A nanobody against a bacterial DNA repair methyltransferase

Near the end of this target's chain, a phenylalanine sits on a short strand, offering both an aromatic ring to pack against and a backbone to pair with. The target is a bacterial methylated-DNA--protein-cysteine methyltransferase, and what follows is a ranked series of nanobody variants against it. Every structure and outcome here is a computed prediction, with nothing measured at the bench.

The target sequence: MPHFNSELFRQEVINIVSQIPRGRVLTYGQIARLAGHPLHARHVGNALHGLSDEAIPCHRVVNSAGRLAPNWPEQRQLLESEGVLFKPNGNVDLKQAQWEITAFSEP

The starting nanobody: EVQLVESGGGLVQAGGSLRLFCAASGFFSDKLGIAWLRQAPGKRREWVAYISSGGSAAYADSVRDRFTISRDNAKNTVSLQMNSLKPEDTAIYFCAAALRIFFGGGRYRLLFLHWGQGTQVTVSS

Computed backbone of the complex, before any changes:
């Protein structure tokens, strides 16, 4: 079982989030899984909360139901400007917007 | 946005060679490498080769001594030289932009973020 390194994990999260295309979203759990630590979805949120850099599209990260981050009123408008659709309950329509990524192990 | 276009596919006899090309355009992060993958009819897609932005290459065991991936930064292309081709190499070959993730235990994973449309390679016996 790989040892969890929080500094390396944070960098991998940033690298993944930086690649989310305009108009697409990933979930916290999806990012944790892609970074090799599927049980560390909270660490994804923690890593992103410390970032305010406009170059990193943190607004494209939502929870497993498509729910937006609390206390971030601009997030919805940012996603709408990118063509992301929302359900009547205010959550992102994940069937429309969720980015599906293929991964393979190196030999 | 990154765009990838494959070319160079075709029909070749067993034992022959082909060279595939992947032309990359758009904004390309210096953290992204280029991979080749292939999918034979009725089979799952498998990765074949990877080259980092810095030129470091890795290969699947099945092709290691027969295929060579190389990068031409002046032309913004990556190529896959395929020698000693076998009928088992018949597949649609895709290039993809890949982010390399350290997965612990000395292992890495490739996340395929952008895909080309594919080029057919057919190796006749």
């Amino acid at each position: 079982m790989p040892h969890f390194n929080s500094e390396l994990f944070r960098q991998e999260v940033i690298n993944i989030v930086s690649q989310i295309p305009r108009g697409r979203v990933l979930t916290y759990g999806q990012i944790a899984r892609l970074a090799g630590h599927p049980l560390h979805a909270r660490h994804v949120g923690n890593a992103l909360h410390g970032l305010s850099d406009e170059a990193i599209p943190c607004h494209r990260v939502v929870n497993s139901a498509g729910r937006l981050a609390p206390n971030w009123p601009e997030q919805r408008q940012l996603l709408e400007s990118e063509g992301v659709l929302f359900k009547p309950n205010g959550n992102v329509d994940l069937k429309q917007a969720q980015w599906e990524i293929t991964a393979f192990s190196e030999p | 946005e990154v765009q990838l276009v494959e070319s160079g596919g075709g029909l070749v006899q067993a034992g022959g060679s082909l060279r595939l090309f992947c032309a990359a355009s758009g904004f390309f992060s210096d953290k992204l490498g280029i991979a080749w993958l292939r999918q034979a009819p009725g089979k799952r897609r498998e990765w074949v080769a990877y080259i980092s932005s810095g030129g470091s290459a890795a290969y699947a065991d099945s092709v290691r001594d027969r295929f060579t991936i190389s990068r031409d930064n002046a032309k913004n292309t990556v190529s896959l030289q395929m020698n000693s081709l076998k009928p088992e190499d018949t597949a649609i070959y895709f290039c993809a932009a890949a982010l390399r993730i350290f997965f612990g235990g000395g292992r890495y994973r490739l996340l395929f973020l952008h895909w080309g449309q594919g080029t057919q390679v057919t190796v006749s016996s």

Residues are numbered sequentially along each chain, without an antibody numbering scheme. In the starting design, our first running best, the binder's CDR3 loop pairs with the backbone of target Thr102, Phe104 and Glu106, while framework residues Leu37 and Trp47 lean on that phenylalanine. Other parts of CDR3 cover the target's helices around Glu12, Ile16 and Leu34.

The first design makes two CDR3 edits, glutamine in place of Gly105 and tryptophan in place of Leu110. The predicted effect is neutral, and neither is kept. The glycine only grazes target Pro2, and glutamine finds no lasting partner. Tryptophan keeps the backbone pairing with target Phe104 and adds a hydrogen bond to Glu106, but binder Trp47 loses Phe104 and binder Phe112 loses Ala103, so gains and losses may cancel.

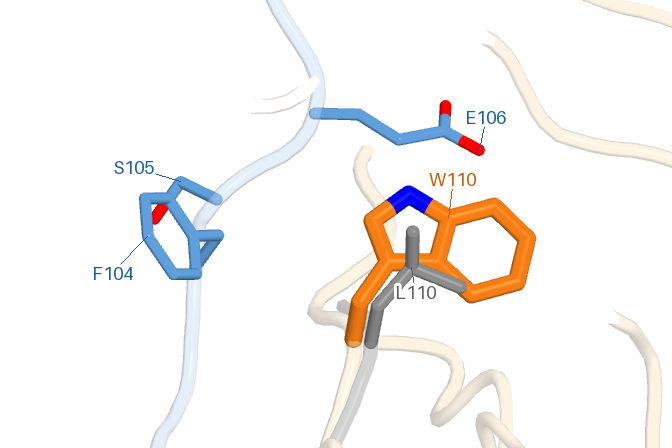
Tryptophan in place of Leu110 beside target Phe104 and Glu106, with the old side chain gray, the new one orange and the target's residues blue. Throughout, dashed lines are the polar contacts of just the one model drawn; the text counts only contacts that most of the models share.

Asparagine in place of Phe112, also in CDR3, has a strongly negative predicted effect and is dropped. The phenylalanine pairs its backbone with target Thr102 and lies along Thr102, Ala103 and Phe104. The variant cannot be placed reliably on the target, so we can only guess that a polar residue with little liking for strands fits poorly here.

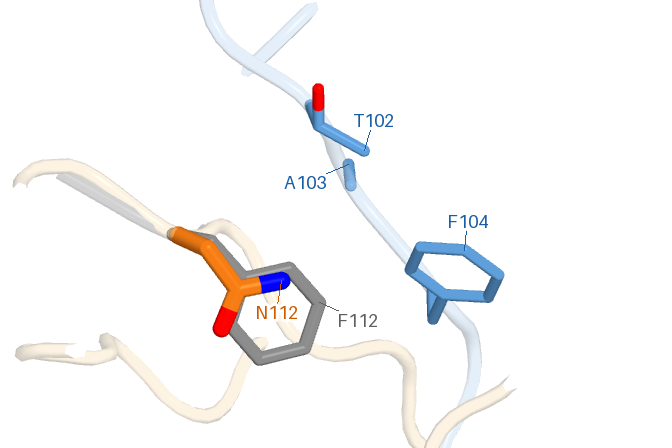
Asparagine in place of Phe112, overlaid on the earlier pose beside target Thr102, Ala103 and Phe104.

With alanine in place of Phe112, the predicted effect is positive, and this becomes the running best. Alanine preserves the backbone bond to target Thr102 and still touches Phe104. The framework contacts shift: binder Arg45 meets Phe104, Trp115 moves onto it from Thr102, and Trp47 lets go of it. A small nonpolar side chain may leave the target's ring more room to settle.

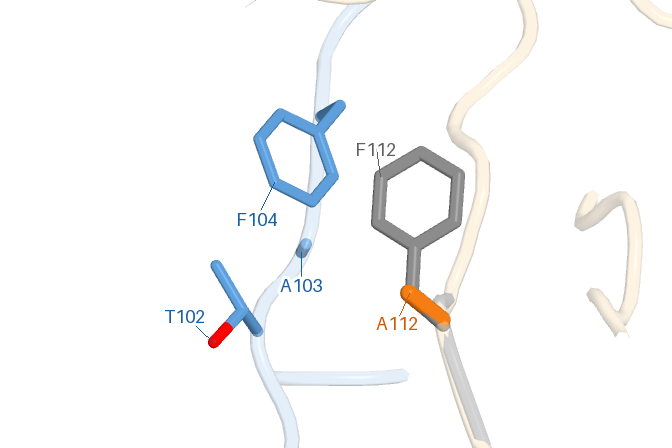
Alanine in place of Phe112, with target Thr102, Ala103 and Phe104.

The next design puts lysine in place of Leu110 and phenylalanine back in place of Ala112. Its predicted effect is strongly negative, so both are discarded. Lysine forms a salt bridge with target Glu106 but lacks leucine's backbone bond to Phe104. Phenylalanine keeps alanine's contacts, while binder Arg45 loses Phe104 and Trp47 loses Glu106. Renewed bulk and broken strand pairing could both contribute.

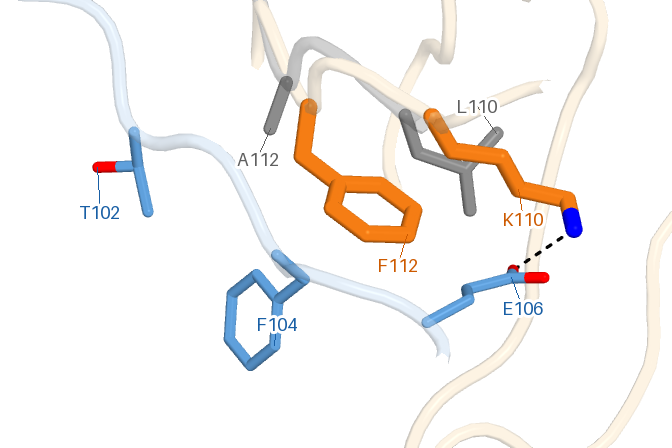
Lysine in place of Leu110 and phenylalanine in place of Ala112, with target Thr102, Phe104 and Glu106.

For histidine in place of Arg100 in CDR3, the predicted effect is negative. Arginine makes a salt bridge with target Glu106, whereas histidine merely brushes Glu12, and binder Trp47 loses Glu106 too. Shorter and mostly uncharged, histidine is probably a poor partner for that glutamate. Arginine stays.

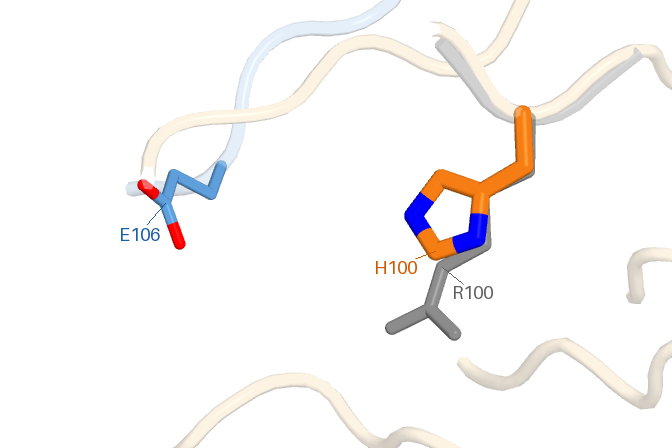
Histidine in place of Arg100, with target Glu106.

In CDR1, tyrosine in place of Lys31 has a neutral predicted effect and is not carried forward. Both residues rest against target Asn15. The tyrosine and binder His114 gain hydrogen bonds to target Gln19, but binder Ile101 slips off target Ile16, which may offset them.

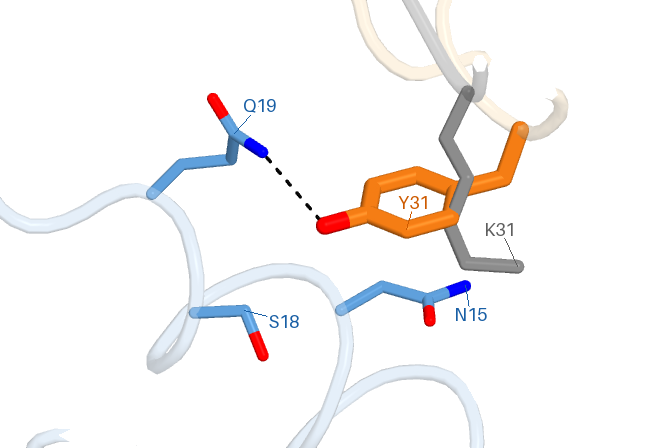
Tyrosine in place of Lys31, near target Asn15, Ser18 and Gln19.

Isoleucine in place of Leu99 moves a side-chain branch in CDR3, and the predicted effect is strongly negative. Either isomer touches target Asn15 and Ile16. Nearby, though, binder Ile101 loses Ile16, and the backbone of binder Phe102 loses its hydrogen bond to Glu12. Branching closer to the backbone may nudge the loop out of position, and leucine is retained.

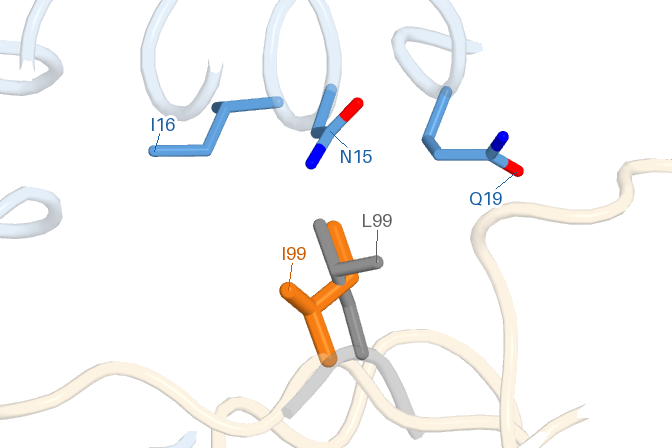
Isoleucine in place of Leu99, with target Asn15, Ile16 and Gln19.

Further along CDR3 comes asparagine in place of Phe102. The predicted effect is positive, giving a new running best. Old and new residues alike lie against target Leu8 and bond to Glu12 through their backbone, so the contacts do not explain the gain.

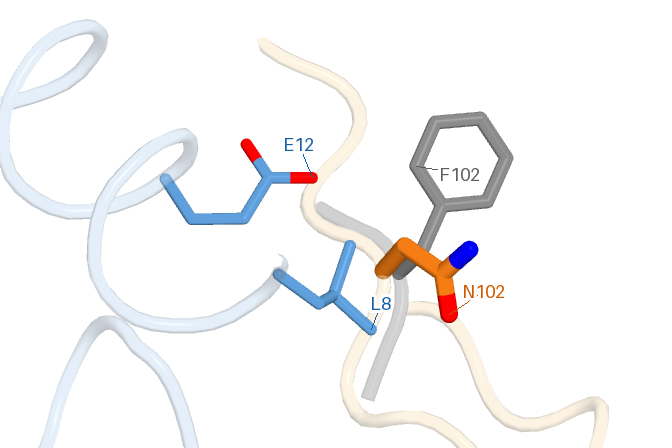
Asparagine in place of Phe102, beside target Leu8 and Glu12.

Lysine in place of Arg100 is tried together with threonine in place of Ala112, and the predicted effect is negative. Despite its charge, lysine gives up the salt bridge to target Glu106 and only skims Glu12. Threonine keeps alanine's contacts and adds a hydrogen bond to the Thr102 backbone. Binder Tyr108 also stops pairing with Glu106, and Leu99 leaves target Gln19. The losses at Glu106 are a plausible cause, but the edits cannot be separated, and neither is kept.

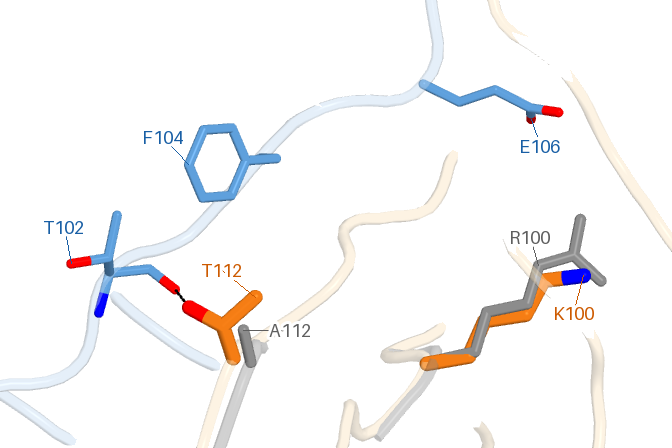
Threonine in place of Ala112 and lysine in place of Arg100, with target Thr102, Phe104 and Glu106.

Another design combines lysine in place of Leu32 in CDR1 with proline in place of Gly104 in CDR3. The pair has a strongly negative predicted effect and is set aside. Lysine trades packing against target Gln19 for a hydrogen bond, and proline rests on Leu8, which glycine hardly reaches. Binder Lys31 gains a salt bridge to Glu12, but Arg100 loses Glu106 and Asn102 loses Leu8. Either the new charge or the stiffer backbone might displace the loops.

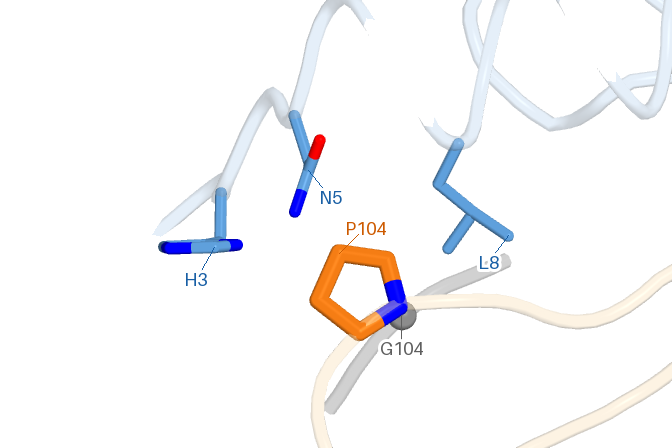
Proline in place of Gly104, near target His3, Asn5 and Leu8.

With phenylalanine in place of Leu111 in CDR3, the predicted effect is sharply negative, so leucine remains. It nestles among target Ile16, Leu34, Ile101 and Ala103, where helices meet strand. The ring reaches Arg33 and abandons Ile16, while binder Ile101 loses Glu12 and Ile16, and Leu99 loses Gln19. It seems too bulky for this hollow, and new polar contacts from binder Lys31 and His114 do not compensate.

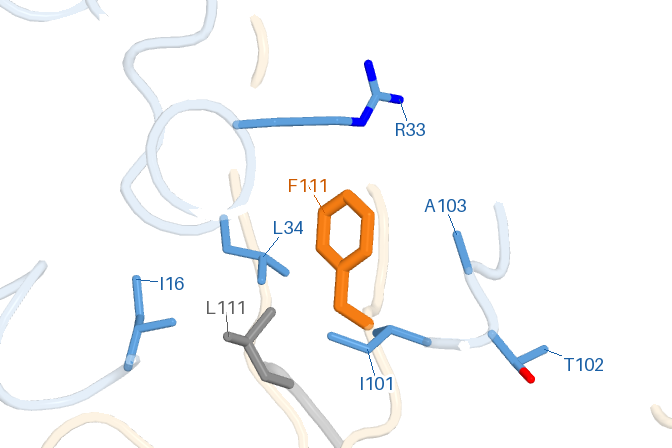
Phenylalanine in place of Leu111, among target Ile16, Arg33, Leu34, Ile101 and Ala103.

Valine in place of the binder's Ile101, in CDR3, is neutral in its predicted effect. The shorter side chain holds target Glu12 and Ala35 but no longer reaches Ile16, suggesting that this contact alone is dispensable. The running best keeps isoleucine.

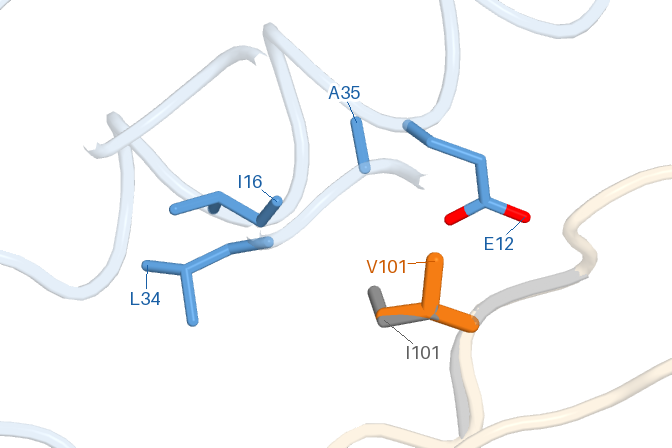
Valine in place of binder Ile101, with target Glu12, Ile16, Leu34 and Ala35.

Next come lysine in place of Ala58 in CDR2 and isoleucine in place of Phe103 in CDR3. Their predicted effect is positive, and both join the running best. Position 58 has no stable contact before or after. Isoleucine keeps the packing against target Gly36 and the bond from its own backbone to His37, while exchanging Ala35 for Pro2, and binder Leu99 loses Gln19. These changes do not reveal which edit helps.

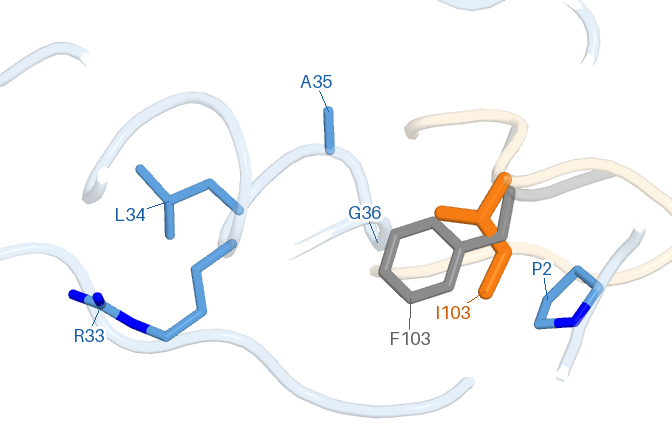
Isoleucine in place of Phe103, beside target Pro2, Ala35 and Gly36.

Histidine in place of Arg107 in CDR3 makes essentially no predicted difference and is left out. Arginine only flanks target Met1 and Pro2, and histidine has no persistent contact. Binder Trp47 loses its hold on target Glu106 and the Ser105 backbone, apparently at little cost.

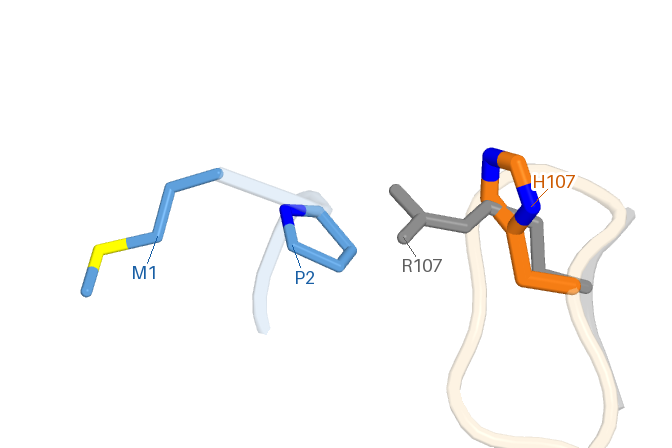
Histidine in place of Arg107, near target Met1 and Pro2.

The predicted effect of valine in place of Ile34, in CDR1, is neutral. Neither residue steadily engages the target, which may be why a small trim goes unnoticed. The running best is unchanged.

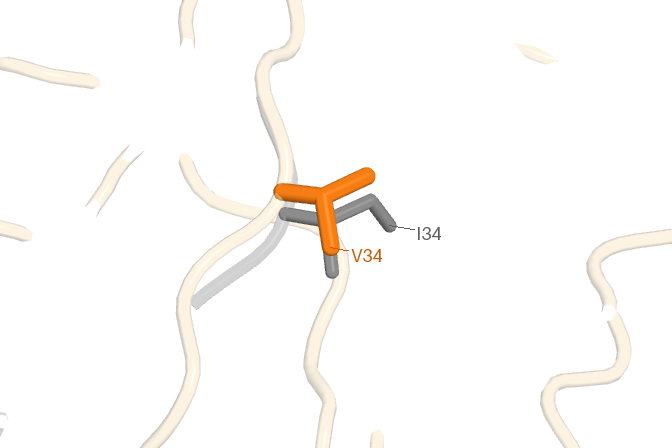
Valine in place of Ile34, with no target residue close enough to draw.

Leucine in place of Ile103 has a neutral predicted effect and is not adopted. Isoleucine's contacts with target Pro2, Gly36 and His37 give way to glancing ones from Leu34 through His37. Binder Arg109 gains a hydrogen bond to the target's Leu34 backbone, perhaps making up the difference.

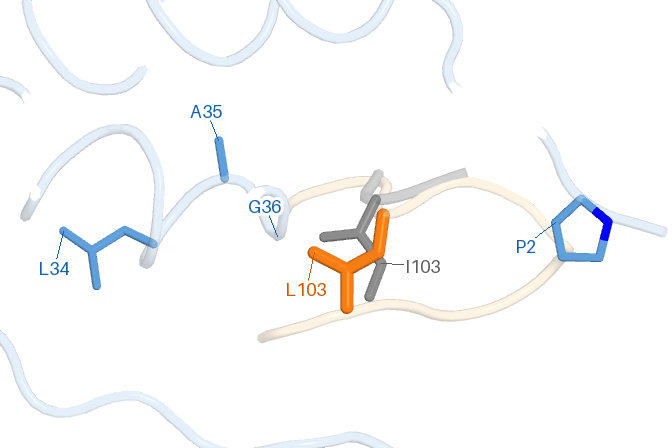
Leucine in place of Ile103, with target Pro2, Leu34, Ala35 and Gly36.

The best design overall carries Lys58, Asn102, Ile103 and Ala112. Its predicted binding is far better than the start's, and its interface is modelled with confidence.

Its sequence: EVQLVESGGGLVQAGGSLRLFCAASGFFSDKLGIAWLRQAPGKRREWVAYISSGGSAKYADSVRDRFTISRDNAKNTVSLQMNSLKPEDTAIYFCAAALRINIGGGRYRLLALHWGQGTQVTVSS

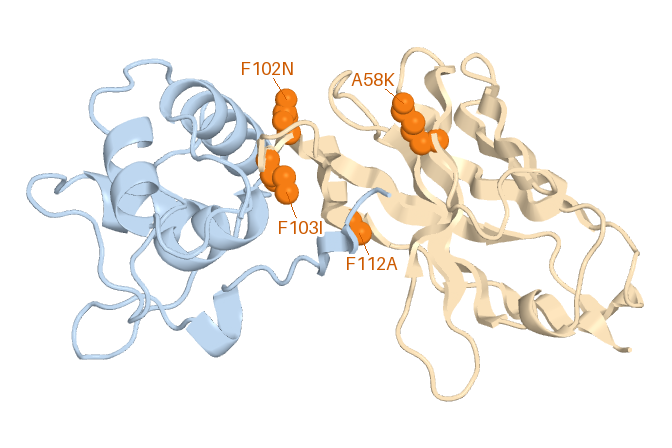
The whole final complex, with the target pale blue, the binder pale orange and the side chains that differ from the start as orange spheres.

Along the target's strand, the predictions favor a CDR3 whose backbone pairs at binder positions 108, 110 and 112 with target Glu106, Phe104 and Thr102. They prefer small, nonpolar alanine at 112, with framework Leu37, Arg45, Trp47 and Trp115 gathered around target Phe104, and arginine at 100 to reach Glu106. Over the helices, they favor leucine at binder positions 99 and 111 and asparagine over phenylalanine at 102, and accept either of the aliphatic residues tried at 101 and at 103.

They disfavor asparagine at 112, histidine at 100, isoleucine's early branch at 99 and phenylalanine's ring at 111. Added hydrogen bonds and salt bridges are no guarantee of a predicted gain, especially when the design gives up strand pairing or the link from binder Arg100 to target Glu106.